The binder covers a patch of strands and loops on a DUF2262 domain-containing protein from Myroides. The patch has a greasy, partly aromatic middle and many acidic side chains around it. The binder is a nanobody, a single antibody domain that makes contact mainly through three loops, CDR1, CDR2 and CDR3. Everything said here about structure or outcome is computed, and none of it has been measured in a laboratory.

The target's sequence: MTITVKDFEVADYDQDVLQMDLAHGEEEITIAIHNMDDNLEGLLADVNTIVSDLQAFDQRGKRLIVDELYDAYCEDGSITDEAFMQGLNLISLYFTGDTAVEFMYEGGDLFGGHFLTIEMANGQFDDGVCIDG
The starting nanobody: EVQLVESGGGLVQAGGSLRLSCAASGSISGTLYMGWYRQAPGKQRVVVASIFFNGYTAYSNSVKGRFTISRDNAKNTVYLQMNSLKPEDTAVYYCWLRKSRTDEYWGQGTQVTVSS

Predicted complex (target, then binder):
Amino acid sequence: MTITVKDFEVADYDQDVLQMDLAHGEEEITIAIHNMDDNLEGLLADVNTIVSDLQAFDQRGKRLIVDELYDAYCEDGSITDEAFMQGLNLISLYFTGDTAVEFMYEGGDLFGGHFLTIEMANGQFDDGVCIDG
Amino acid sequence: EVQLVESGGGLVQAGGSLRLSCAASGSISGTLYMGWYRQAPGKQRVVVASIFFNGYTAYSNSVKGRFTISRDNAKNTVYLQMNSLKPEDTAVYYCWLRKSRTDEYWGQGTQVTVSS
Repeated sequence: MTITVKDFEVADYDQDVLQMDLAHGEEEITIAIHNMDDNLEGLLADVNTIVSDLQAFDQRGKRLIVDELYDAYCEDGSITDEAFMQGLNLISLYFTGDTAVEFMYEGGDLFGGHFLTIEMANGQFDDGVCIDG
Repeated sequence: EVQLVESGGGLVQAGGSLRLSCAASGSISGTLYMGWYRQAPGKQRVVVASIFFNGYTAYSNSVKGRFTISRDNAKNTVYLQMNSLKPEDTAVYYCWLRKSRTDEYWGQGTQVTVSS
């Protein structure tokens, strides 16, 4: 399925942001683009690149989060790394141009009050997980 | 540049309620998160509640069910409704805004004191 500008609406919180909901597994996630540089065609290409293989990108993102955070948050071994990973839920993708995409996750009770953010550029995840919020 | 202006702190009896406000202004396009942290005397600053650009909310376990974060998009303002306050909620509460992994802003803080 090809995503076009007609699938988006202007966000009521930010006139420079276009957003849509996308089915992902049994849930929906928010796809947002920050349209500042009048490069909508480039932003849509970035969206379609990621969405065309979203399950694989999501799995890679979750693995990065597990590799960075599992030992620190589950030191007593009370859950497996697979169970930790299954508790991560992708909630949003935020596209800012030049192939940059922020993947935003929630991690359930272990990360109460926080969102987890990882950034991809040129198809590669950056170093580290940012624990936000 | 982003400015965050907090209000609503004060002294309240245990079991009482307060409502904090944080108005954001300036270059706020591209905001990802807004929220509240708090810092009790002698402790680290910790998250209380956050609201994501699309309205999704997250709460620390210690405040879940008692505190509610909300946003008024027309005013670029977030609120923290704090109910059933306990002495352990005593802290300086900071408004927080993030536009990217490296671009974040903090308010000056507002004192909340909950007496027994």

Residues are numbered sequentially along each chain. In the starting model, the binder's F52, F53 and Y56 (CDR2) and Y33 (CDR1) cover the target's I91, Y94, M104 and F115. The binder's S29 hydrogen-bonds to the target's D14, D16 and H34, while its R98 forms a salt bridge with the target's D132. Each variant below is compared with the parent, the best design so far.

Problem: Does I28L+N54T strengthen how the binder holds onto the target? Position 28 is in CDR1 and position 54 in CDR2.

Solution: Yes, it is predicted to strengthen binding, and both mutations pass into the parent. L28 stays at the margin near the target's D14, as I28 was. N54 hydrogen-bonds to the target's T30; T54 loses that bond but still touches T30. Elsewhere the binder's R98 loses its salt bridge with D132, while its Y37 gains a hydrogen bond to D132's backbone. Contacts are traded more than added, so they don't clearly explain the gain.

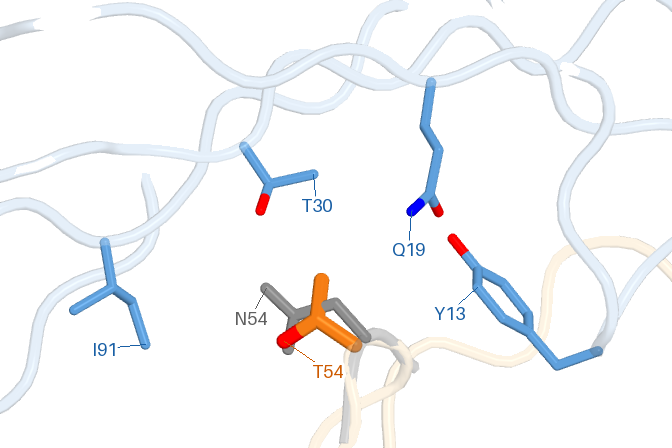
Close-up of N54T, with the old side chain in gray, the new one in orange and the target's Y13, Q19, T30 and I91 in blue. Dashes in these pictures mark polar contacts in a single prediction; the description keeps to bonds found in a majority of the models.

Problem: Tighter or looser predicted binding after R101H+E104Y? Both positions are in CDR3.

Solution: Neither, really, by prediction, so the parent stays. R101 lies against the target's E119 and C130 and hydrogen-bonds to the backbone of G128. H101 gives all that up, and only its own backbone bonds, to the target's E102. E104 has no steady contact, whereas Y104 meets the target's G133 and hydrogen-bonds to its backbone. The new tyrosine contact may offset what position 101 loses.

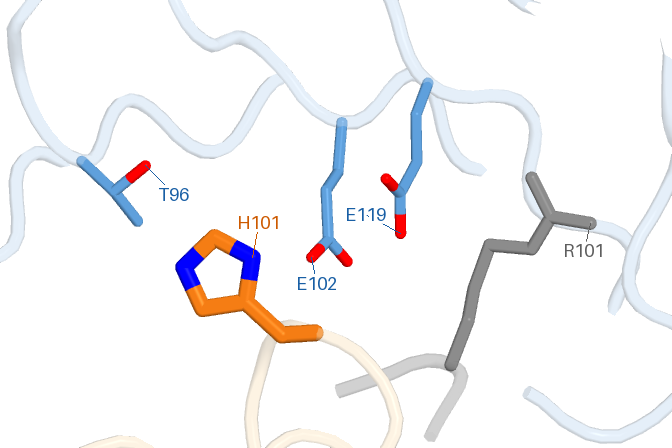
Close-up of R101H, with the old binder laid onto the new pose and the target's T96, E102 and E119 drawn.

Problem: In which direction does L32F+Y59D push predicted binding? L32 is in CDR1, Y59 at the end of CDR2.

Solution: Sharply downward, by prediction, and the parent stays. L32 rests on the target's Y94 and M104, and Y59 pairs backbone to backbone with the target's G113. The model of the variant is too uncertain to say where F32 and D59 end up. One plausible reason is that D59 brings a negative charge to an already acidic surface, but F32 arrives with it and the two effects can't be separated.

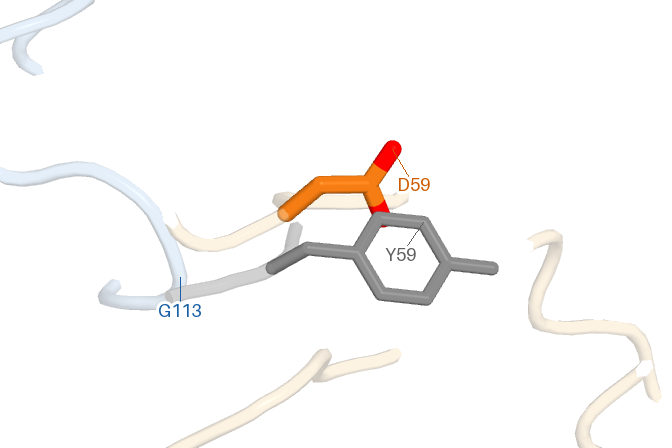
Close-up of Y59D beside the target's G113.

Problem: Does Y56L+R101K strengthen how the binder holds onto the target? Position 56 is in CDR2 and 101 in CDR3.

Solution: Yes, binding is predicted to be stronger, and the parent now carries L56 and K101. Y56 covers the target's I91, E106 and F115 and hydrogen-bonds to E106; L56 keeps only I91. K101 still touches the target's E119 and C130, and its side chain now hydrogen-bonds to the backbones of both D127 and G128. A positive charge probably suits this acidic corner, though R101 had one too. The binder's R98 also regains its salt bridge with D132.

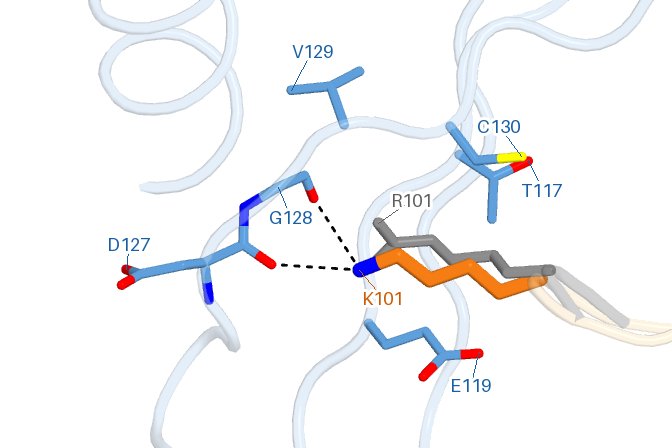
Close-up of R101K among the target's T117, E119, D127, G128, V129 and C130.

Problem: Tighter or looser predicted binding after F52N+L56Y? Both positions are in CDR2, and the second mutation restores the original tyrosine.

Solution: Neither; the prediction is about level, and the parent stays. F52 spreads over the target's I91, S92, M104 and F115, while N52 keeps only F115. Y56 recovers its contacts with I91, E106 and F115 and its hydrogen bond to E106. Meanwhile the binder's K101 loses its bonds to the backbones of D127 and G128. Gains and losses may simply cancel.

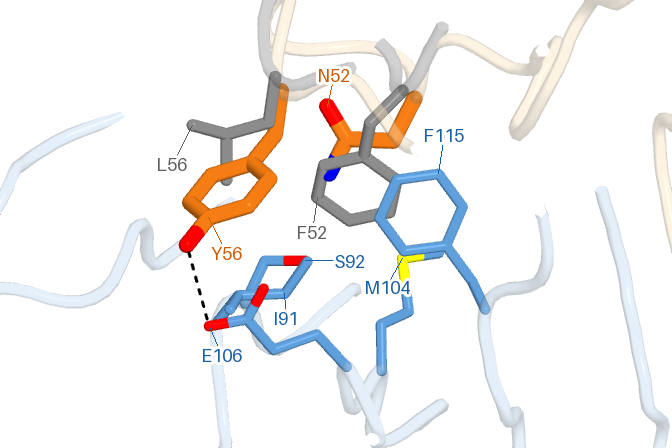
Close-up of F52N and L56Y with the target's I91, S92, M104, E106 and F115.

Problem: In which direction does F52V+F53L push predicted binding? These are neighbouring CDR2 phenylalanines.

Solution: Strongly downward, by prediction, so the parent keeps both phenylalanines. V52 holds on to the target's M104 and F115 but loses I91 and S92. F53 touches the target's Y13, A32, S92, Y94 and M104; L53 keeps Y13 alone. Smaller side chains without a ring probably cover this greasy patch less well, though the pair doesn't show which loss matters more.

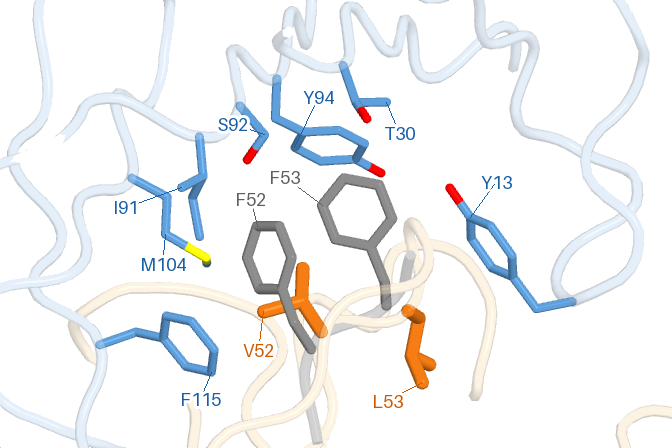
Close-up of F53L and F52V with the target's Y13, T30, I91, S92, Y94, M104 and F115.

Problem: Does S50H+F52T strengthen how the binder holds onto the target? Both positions are in CDR2.

Solution: No, binding is predicted to get much weaker, and the parent stays. H50 keeps S50's contact with the target's F115 and its hydrogen bond to the backbone of G113, and adds H114. T52 retains only F115. The binder's F53 also loses S92 and Y94, and its Y33 loses a hydrogen bond to T117. The larger histidine may crowd a spot that suits serine, but T52 could share the blame.

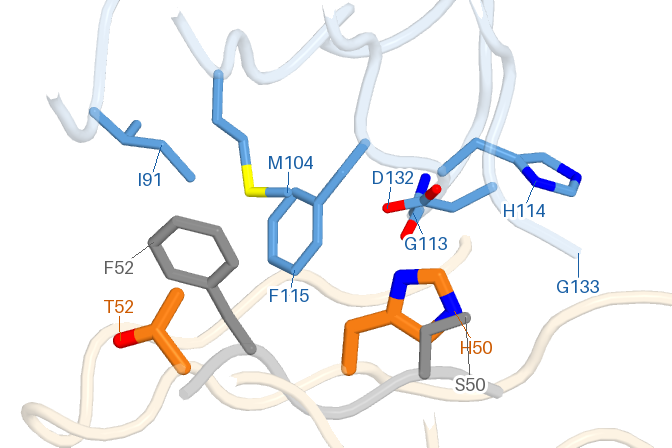
Close-up of S50H and F52T with the target's I91, M104, G113, H114, F115, D132 and G133.

Problem: Tighter or looser predicted binding after S29D+T57V? S29 is in CDR1, T57 in CDR2.

Solution: Much looser, by prediction, and the parent stays. S29 hydrogen-bonds to the target's D16 and H34, while T57 only grazes F115. The model doesn't place the variant reliably, so its new contacts can't be read. An aspartate facing the target's D14 and D16 probably suffers from like charges repelling. V57 changes at the same time, so its share remains unknown.

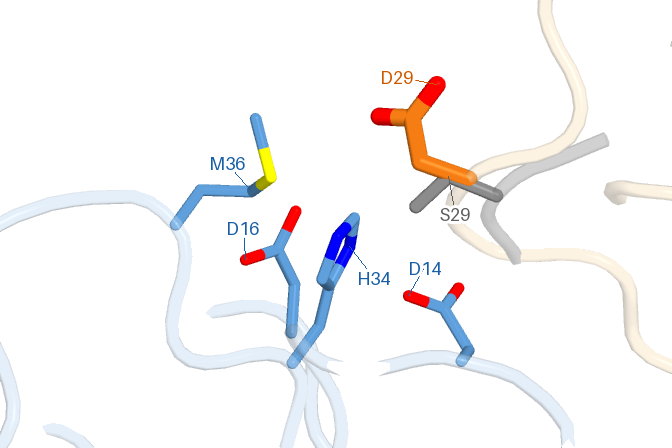
Close-up of S29D near the target's D14, D16, H34 and M36.

Problem: In which direction does S29Q+F52L push predicted binding? One mutation is in CDR1, the other in CDR2.

Solution: Downward, by prediction, and the parent stays. Q29 keeps a hydrogen bond to the target's H34 and leans against it, but loses D16. L52 still covers the target's I91, M104 and F115, without S92. Nearby, the backbone of the binder's G30 no longer bonds to D14, and K101 loses the backbone of G128. Glutamine's extra length may fit poorly where serine sits, though L52 may contribute.

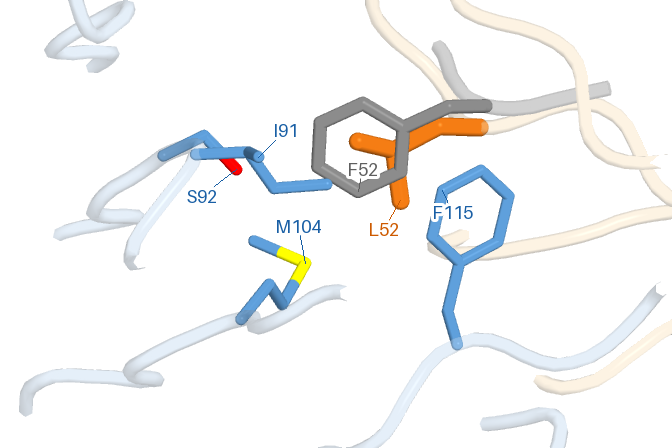
Close-up of F52L with the target's I91, S92, M104 and F115.

Problem: Does G30L+A58Q strengthen how the binder holds onto the target? G30 is in CDR1 and A58 in CDR2.

Solution: No, binding is predicted to be far weaker, and the parent stays. The backbone of G30 bonds to the target's D14, and A58 sits against the target's G113 and F115. With both mutations the binder's position can't be modelled dependably, so neither new contact is known. Both replacements are much larger than the originals, and crowding is a likely reason; which one does the harm is open.

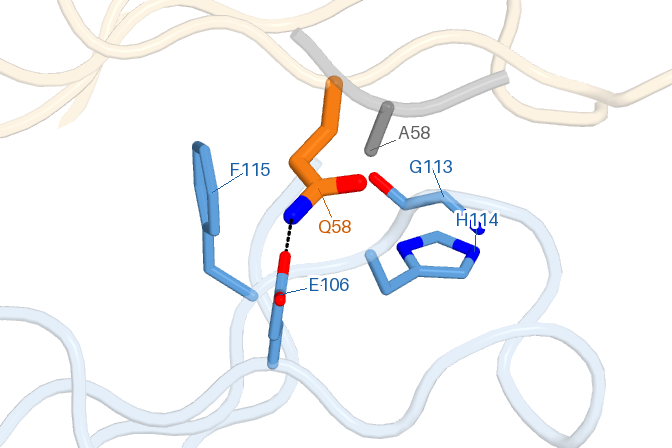
Close-up of A58Q with the target's E106, G113, H114 and F115.

Problem: Tighter or looser predicted binding after Y33I+F52N? Y33 is in CDR1, F52 in CDR2.

Solution: Tighter, by prediction, and the parent takes on I33 and N52. I33 keeps Y33's contacts with the target's M104, F115 and D132 but gives up hydrogen bonds to T117 and D132. N52 keeps M104 and F115 and loses I91 and S92. The changed positions therefore touch less, not more. Elsewhere the binder's L56 reaches F115 and its R98 adds a salt bridge with E102, an attraction of opposite charges that may help.

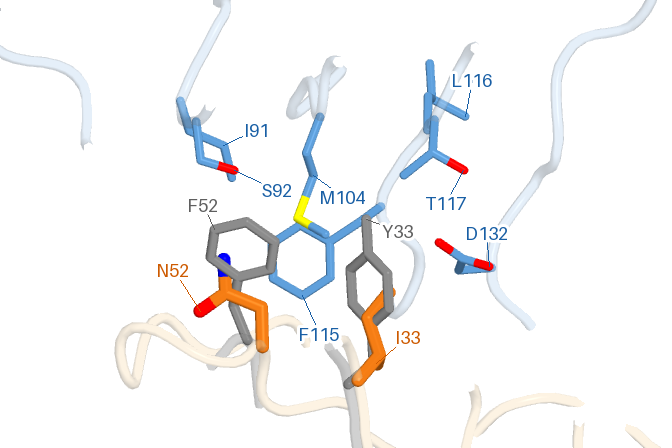
Close-up of Y33I and F52N with the target's I91, S92, M104, F115, L116, T117 and D132.

Problem: In which direction does L56Y+R98K push predicted binding? Position 56 is in CDR2, 98 in CDR3.

Solution: Upward, by prediction, and the parent now has Y56 and K98. L56 touches the target's I91 and F115; Y56 keeps both and adds E106, with a hydrogen bond. K98 gives up R98's salt bridge with E102 but keeps the one with D132. Tyrosine, both aromatic and polar, plausibly suits a spot with greasy and acidic neighbours, though K98 may also contribute.

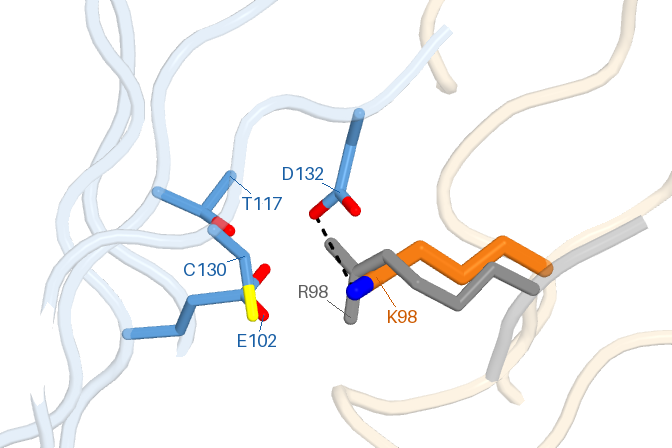
Close-up of R98K with the target's E102, T117, C130 and D132.

Problem: Does Y56K+K101R strengthen how the binder holds onto the target? The positions are in CDR2 and CDR3.

Solution: No, binding is predicted to stay roughly where it was, and so does the parent. K56 still lies over the target's I91 and F115 but loses E106. R101 keeps E119, C130 and the hydrogen bond to G128's backbone, while its salt bridge moves from D127 to D126. Keeping a positive charge at 101 probably preserves much of that contact.

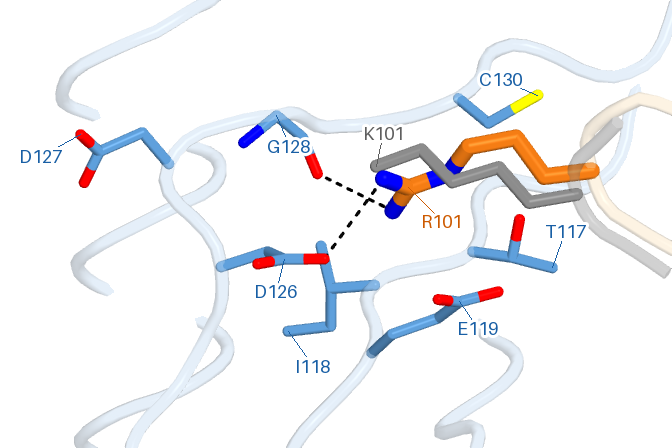
Close-up of K101R with the target's T117, I118, E119, D126, D127, G128 and C130.

Problem: Tighter or looser predicted binding after W96H+K101R? Both positions are in CDR3.

Solution: Neither, really, by prediction, and the parent stays. W96 lies against the target's D132 and G133; H96 is left with a faint touch on G133. R101 keeps E119 and C130 and hydrogen-bonds to the backbones of D127 and G128, but without K101's salt bridge to D127. The contacts don't explain why losing so much of the tryptophan's surface appears to cost nothing.

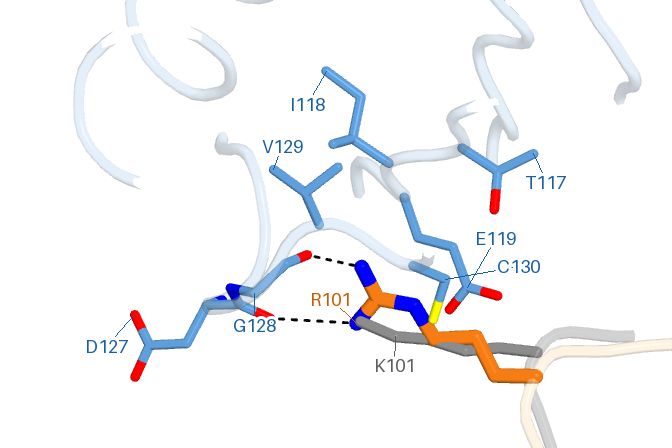
Close-up of K101R with the target's T117, I118, E119, D127, G128, V129 and C130.

Problem: In which direction does T57N+A58D push predicted binding? These are neighbours in CDR2.

Solution: Downward, by prediction, so the parent stays. N57, like T57, only skims the target's F115. A58 rests on the target's G113 and F115; D58 trades F115 for G112 and gains a hydrogen bond to G113's backbone. That bond doesn't rescue the variant. A charged side chain is probably a poor match for the aromatic F115, though N57 changes too.

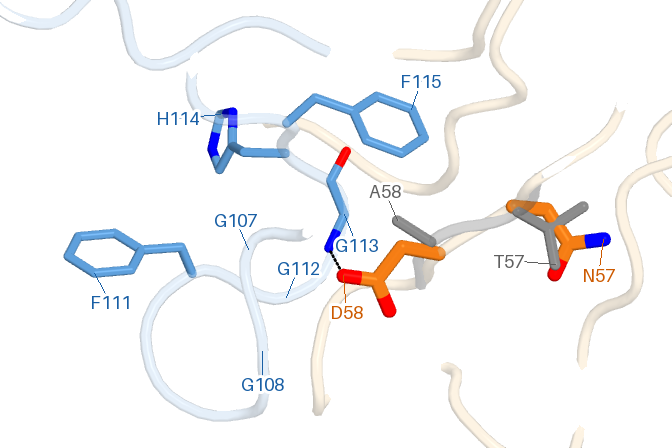
Close-up of A58D and T57N with the target's G107, G108, F111, G112, G113, H114 and F115.

Problem: Does Y56R+A58S strengthen how the binder holds onto the target? Both positions are in CDR2.

Solution: No, binding is predicted to hold about level, and the parent stays. R56 keeps the target's I91 and F115 and swaps the hydrogen bond with E106 for a salt bridge. S58 keeps G113 and F115 and adds hydrogen bonds to the backbones of G113 and H114. Serine is small enough to fit, but the extra polar contacts bring no predicted gain, perhaps because burying polar groups has its own cost.

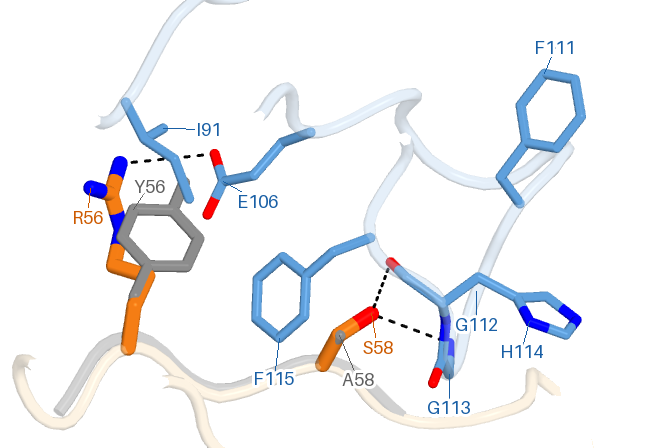
Close-up of Y56R and A58S with the target's I91, E106, F111, G112, G113, H114 and F115.

The overall best is therefore the parent that gained Y56 and K98. It differs from the start by I28L, Y33I, F52N, N54T, R98K and R101K, and is predicted to bind far better.

The best design: EVQLVESGGGLVQAGGSLRLSCAASGSLSGTLIMGWYRQAPGKQRVVVASINFTGYTAYSNSVKGRFTISRDNAKNTVYLQMNSLKPEDTAVYYCWLKKSKTDEYWGQGTQVTVSS

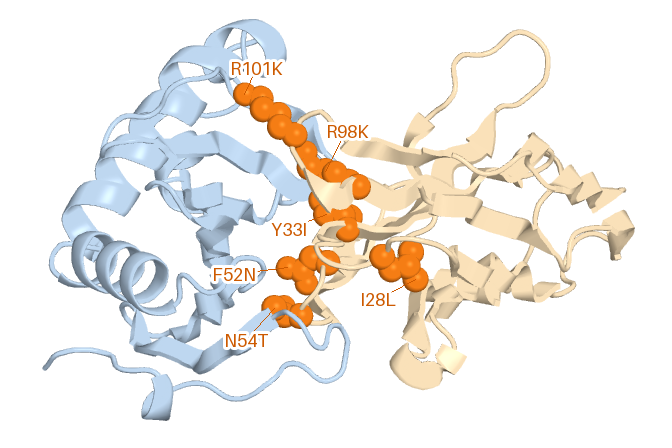
The whole final complex, with the target in pale blue, the binder in pale orange and the side chains that differ from the start as orange spheres.

What does this target want from a binder? The predictions favor greasy cover over the middle of the patch: F53 across Y13, A32, S92 and Y94, and I33 on M104 and F115. Position 52 accepts asparagine, while valine, threonine and leucine each appear only in weaker variants, always with a second mutation. Position 56 is forgiving, since tyrosine, leucine, lysine and arginine all appear in variants that hold level or improve. Around the acidic rim, positive side chains suit positions 98 and 101, facing D132 and the stretch from E119 to D127, although histidine at 101 also holds level alongside E104Y. Small residues look safest at S29, G30, S50 and A58, where every larger replacement tried accompanies a predicted loss. New acids at 29, 58 and 59 do too, and are best avoided near so many target acids. Because mutations came in pairs, these remain leanings, not proven rules.